Nanobody substitutions against bacterial ribosomal protein bS6

The target is the bacterial small ribosomal subunit protein bS6: MRRYETIYIANPNLDDEALKEVVAKFSDLIKKQKGSIIKIDEWGKRKMAYEVKRFDKGHYVLLDFCGLPEMVTELERNLKLDDRILKYSTVKIDEDVDPAELIVEEEKTEDSKENQVEEKQIESAEEA

The starting binder is a nanobody, numbered sequentially along its chain: QVQLVESGGGLAQAGGSLRLSCAASGRTAGIYVMAWFRQPPGKEREFVAAGLFALDLTYYADSVKGRFTISRDNAKNTVYLQMNSLKPEDTAVYYCAADRGIDFDNPGSIDYWGQGTQVTVSS

Every structure and binding effect described here is computed rather than measured.

The first candidate carries G30->Y in CDR1, and the predicted outcome is a less stable complex. The binder's G30 only grazes target E5, V91 and I93. With tyrosine there, no reliable binding pose emerges, so new contacts cannot be assigned. The loop may lack room for a ring, or may need glycine's backbone freedom.

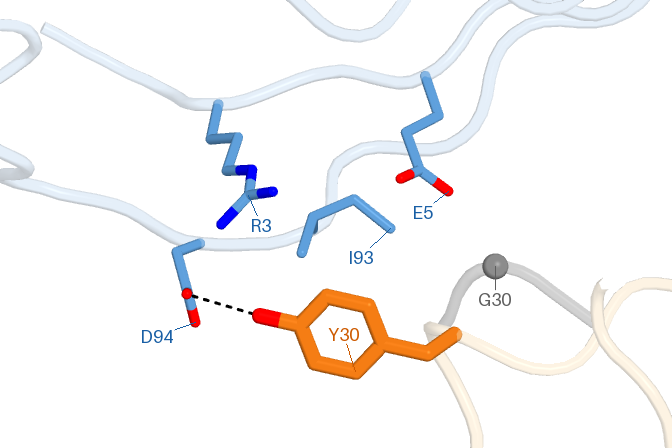
G30->Y near target R3, E5, I93 and D94, with the old side chain gray, the new one orange and target residues blue. Dashes in these pictures mark polar contacts in a single prediction; the text goes by what most predictions agree on, which may be fewer bonds.

For R27->Y, also in CDR1, the computed binding verdict is steady. The arginine forms a salt bridge with target D94, whereas tyrosine just brushes I93 and D94. The binder shifts, and its L55 loses a backbone hydrogen bond to target K87. The salt bridge appears dispensable, and the starting design remains the parent.

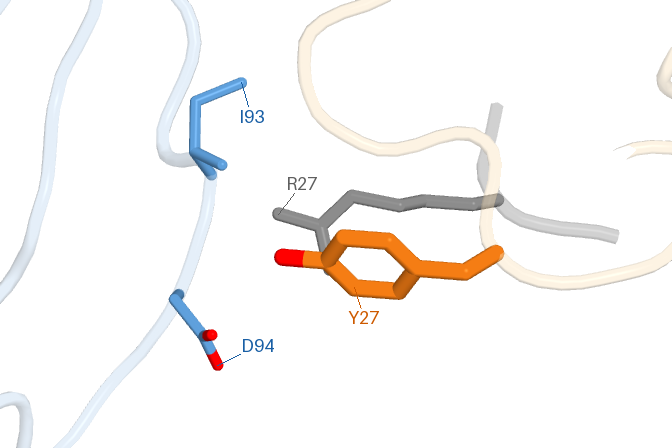
R27->Y beside target I93 and D94.

Y59->F in CDR2 probably leaves the binder holding the target just as tightly, according to the prediction. Both rings rest against target M48, which suggests that the tyrosine hydroxyl adds little. The substitution is not kept.

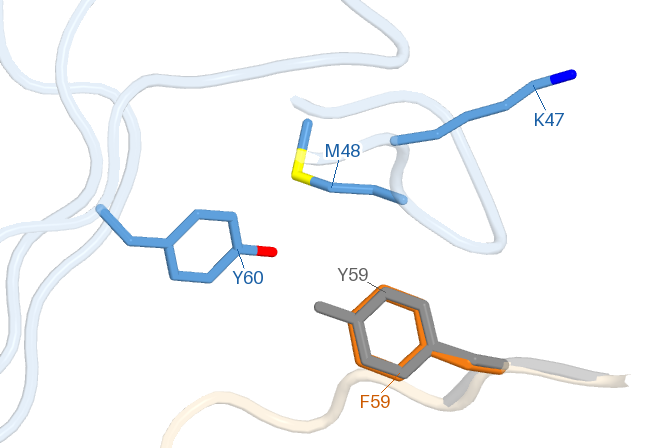
Y59->F near target K47, M48 and Y60, with the old binder laid onto the new pose.

The binder bearing L55->H is predicted to engage the target less tightly than the parent does. This CDR2 leucine nestles among target I7, I9, K87, Y88 and S89, and its backbone hydrogen-bonds to K87. Histidine yields no trustworthy pose. A flat, polar ring is presumably a poor match for a site lined partly by isoleucines.

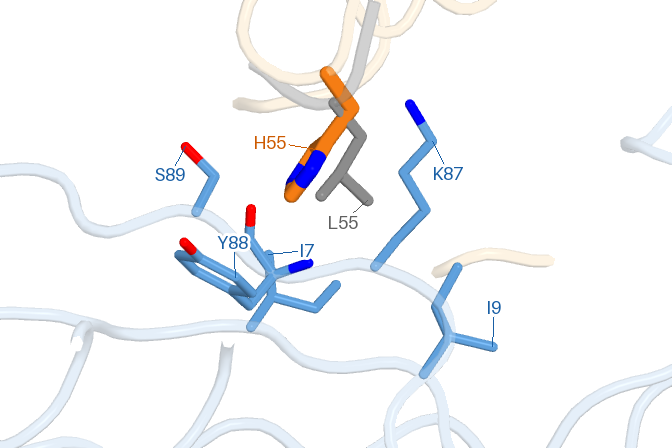
L55->H among target I7, I9, K87, Y88 and S89, with the variant laid onto the earlier design's pose.

L57->I in CDR2 leaves the modelled stability of the complex about unchanged. Leucine leans on target K87; isoleucine, in a shifted pose, makes only glancing contact with I9, A49, Y50 and Y60. A similarly sized aliphatic side chain seems acceptable even without the K87 contact. The parent stays the same.

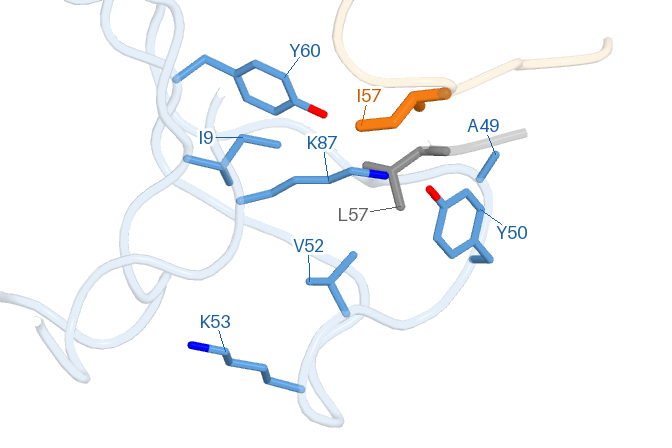
L57->I with target I9, A49, Y50, Y60 and K87.

With A54->P in CDR2, predicted binding is greatly improved. Proline keeps alanine's backbone hydrogen bond to target S89 and adds nonpolar contact with V91. Elsewhere, binder R100 meets target L62 and binder F104 meets target R46, while binder A29 loosens from target I93. The ring plausibly both fills space beside V91 and holds the loop in a suitable shape. This candidate becomes the parent.

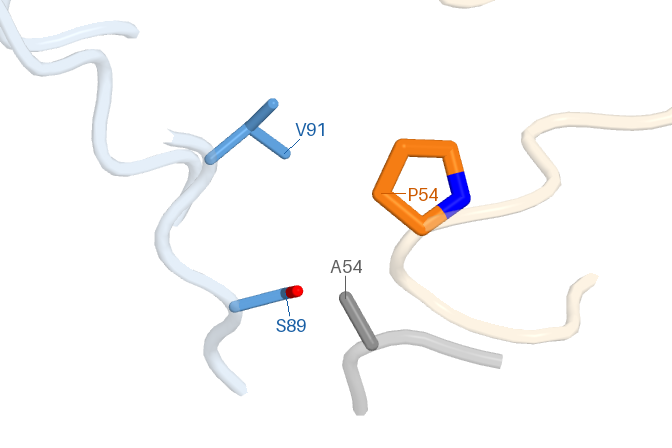
A54->P beside target S89 and V91.

L57->F is expected to leave the binder attached far less tightly. In the new parent, this CDR2 leucine fits among target M48, Y50, Y60 and K87. With phenylalanine, the complex cannot be modelled reliably. Since isoleucine is tolerated on the earlier parent, the likely problem is the size and rigidity of the ring.

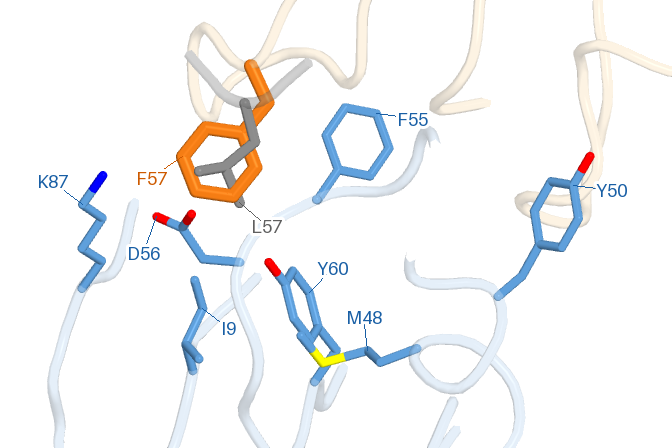
L57->F near target M48, Y50, Y60 and K87.

The binder bearing L55->W engages the target far less tightly than the parent in the prediction. The leucine still lies against target I7, I9 and the K87 to S89 stretch, with its backbone bonded to K87. Tryptophan, like histidine, gives no dependable pose. The site seems to suit a compact aliphatic group better than either ring.

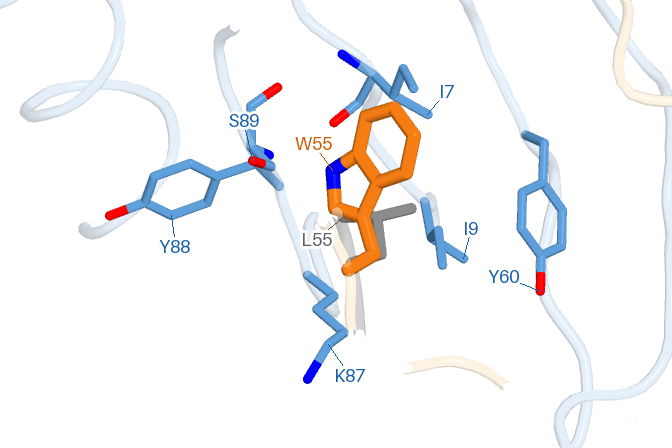
L55->W among target I7, I9, Y60, K87, Y88 and S89, with the variant laid onto the earlier design's pose.

The computed outcome of A29->F in CDR1 is a much more stable complex. Both side chains merely skim target I93, so direct contact does not explain the gain. The pose changes, however: binder T28 settles on target I93, and binder I31 meets target E5 through packing and a backbone hydrogen bond. Binder Y32 gives up its hydrogen bond to target E5 and its packing with E5 and I7. Phenylalanine may act by rearranging CDR1. This candidate, A54->P + A29->F, becomes the parent.

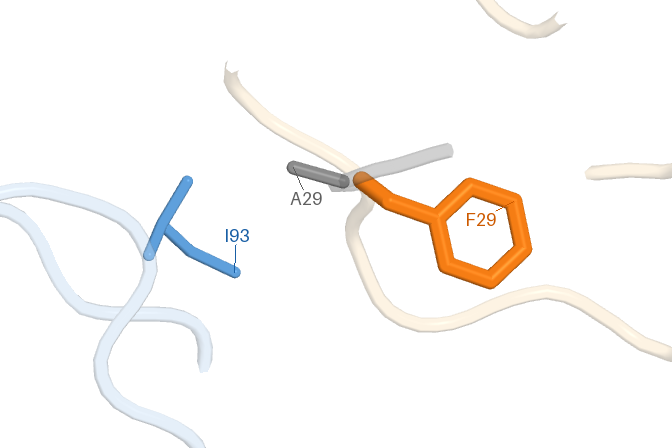
A29->F next to target I93.

The predicted verdict on I31->L in CDR1 is much worse binding. Isoleucine contacts target E5, I7, L62 and V91, with a backbone hydrogen bond to E5. Leucine retains the other contacts but loses V91 and that bond. The two are isomers, so shape is the likely cause: branching next to the backbone may help position both the side chain and the loop.

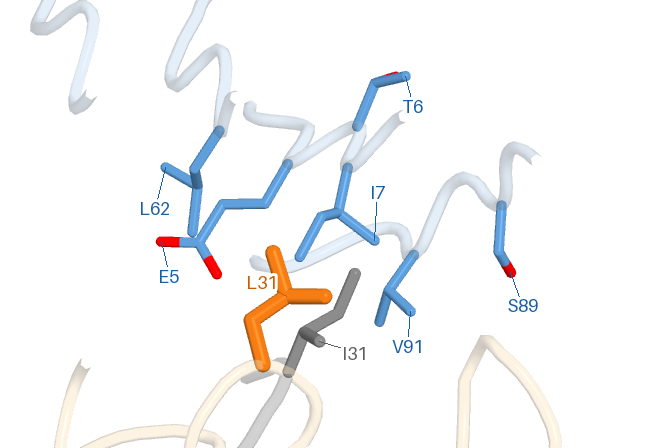
I31->L with target E5, I7, L62 and V91.

R100->H in CDR3 probably leaves the binder gripping the target far less tightly, as modelled. Arginine forms a salt bridge with target E5 and lies against L62. Histidine, shorter and mostly uncharged, manages only a faint contact with target W43. The pose moves too: binder I31 loses target E5 to binder Y32, and binder F29 replaces T28 on target I93. Arginine's reach and charge both appear useful.

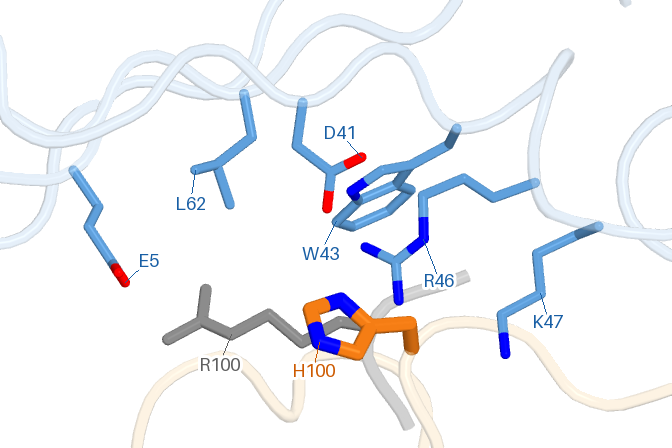
R100->H near target E5, W43 and L62.

The binder bearing D103->G in CDR3 is expected to engage the target about as tightly as the parent does. Aspartate rests on target K47, while glycine scarcely reaches R46. As the pose adjusts, binder D56 and L57 gain contact with target Y50, and binder Y59 with target M48. Binder T28 leaves target I93, and binder V33 and L52 leave target F55. These exchanges may cancel out. The substitution is not carried forward.

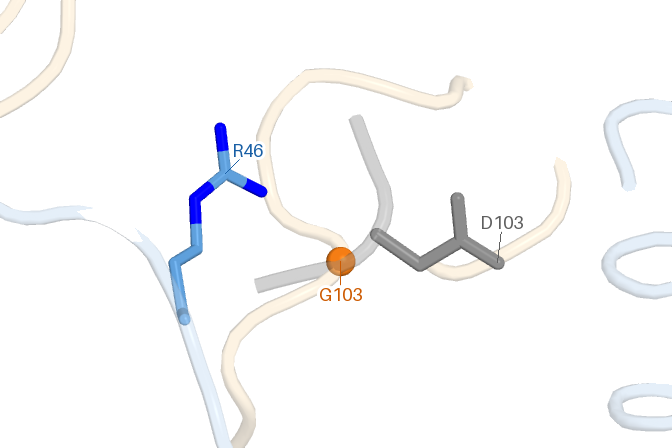
D103->G near target R46, with the old binder laid onto the new pose.

Y59->S in CDR2 leaves the predicted stability of the complex essentially unchanged. The tyrosine now spans target K53, R54 and F55, and serine keeps only F55. Together with the earlier phenylalanine result, this suggests the ring contributes little despite its broad contact. The parent keeps tyrosine.

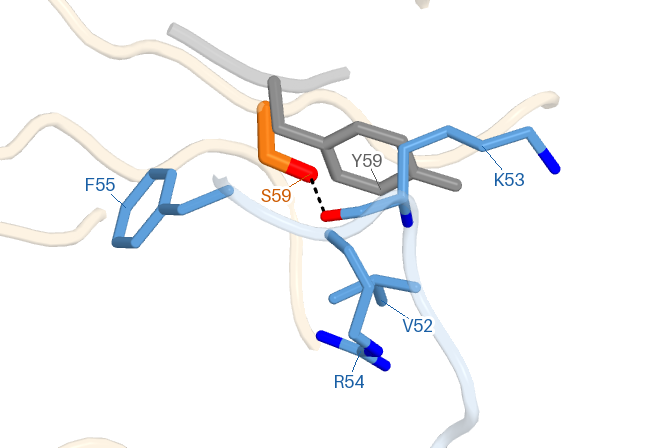
Y59->S with target K53, R54 and F55.

For A50->V in CDR2, computed binding is sharply worsened. Alanine hardly reaches target F55, and valine presses against it. The binder shifts, its I31 again yields target E5 to Y32, and its T28 yields target I93 to F29. The extra bulk may push the binder out of position, costing more than the local contact returns.

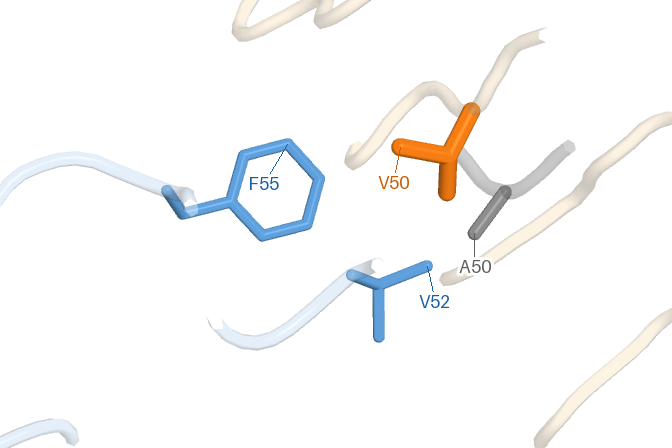
A50->V near target V52 and F55.

L55->W, this time on the parent containing F29, is predicted to leave the binder much more weakly bound. Leucine contacts target I7, I9, Y60 and K87 to S89. Tryptophan instead lies against target E5, I7, L62, S89 and V91, hydrogen-bonding to the backbone of E5 and S89. The backbone bond to target K87 disappears, and in the shifted pose binder I31 loses target E5. The large ring apparently cannot use leucine's site, and its new bonds do not compensate.

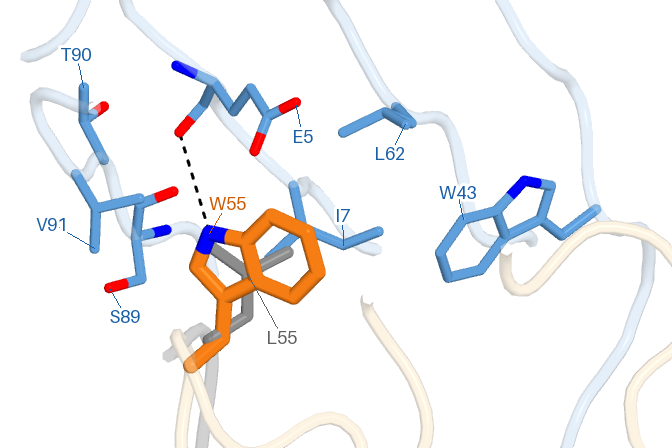
L55->W with target E5, I7, L62, S89 and V91, with the old binder laid onto the new pose.

The binder bearing P54->G is modelled to engage the target far less tightly than the parent does. Glycine preserves the backbone hydrogen bond to target S89 but loses V91. The pose shifts, with contacts to target I93 and F55 lost, much as in the neutral D103->G candidate. That points to proline's own packing and rigidity as the likely difference, in line with its advantage over alanine.

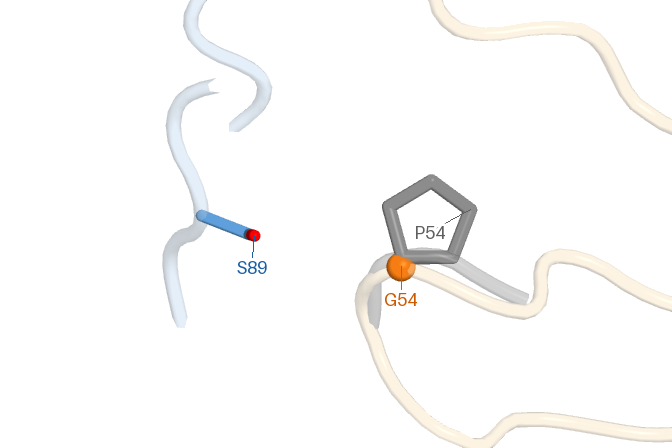
P54->G beside target S89, with the old binder laid onto the new pose.

The best design overall is A54->P + A29->F, with a confidently modelled interface and far better predicted binding than the start: QVQLVESGGGLAQAGGSLRLSCAASGRTFGIYVMAWFRQPPGKEREFVAAGLFPLDLTYYADSVKGRFTISRDNAKNTVYLQMNSLKPEDTAVYYCAADRGIDFDNPGSIDYWGQGTQVTVSS

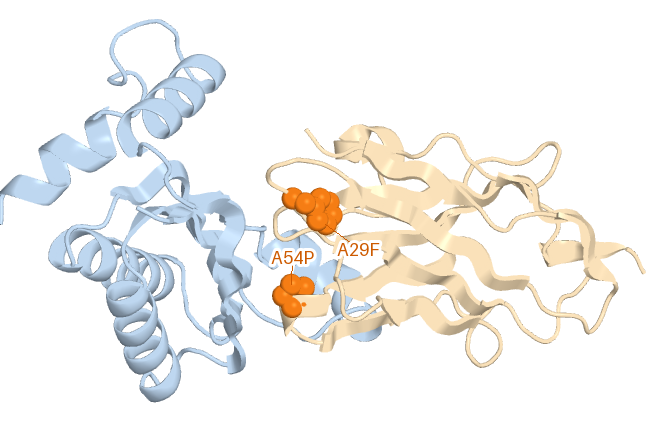
The final complex, with the target pale blue, the binder pale orange and the side chains that differ from the start as orange spheres.

The predictions favor a binder that covers the target's strand residues I7, I9, L62 and V91 with closely fitting aliphatic side chains: isoleucine at binder position 31, proline at 54 and leucine at 55. The backbones at these positions hydrogen-bond to target E5, S89 and K87, respectively. Arginine at binder position 100 supplies a long, positive partner for target E5, and phenylalanine at 29 seems to help indirectly through the arrangement of CDR1. Binder V33, L52 and I102 contact target W43 and F55, and binder D105 pairs with target R54, but these positions are untested.

Binder positions 27, 59 and 103 tolerate the substitutions tried, and 57 accepts leucine or isoleucine. The predictions disfavor aromatic rings at 30, 55 and 57, added bulk at 50, glycine at 54, leucine at 31 and histidine at 100. They also disfavor gaining a new contact at the cost of pulling binder I31 away from target E5.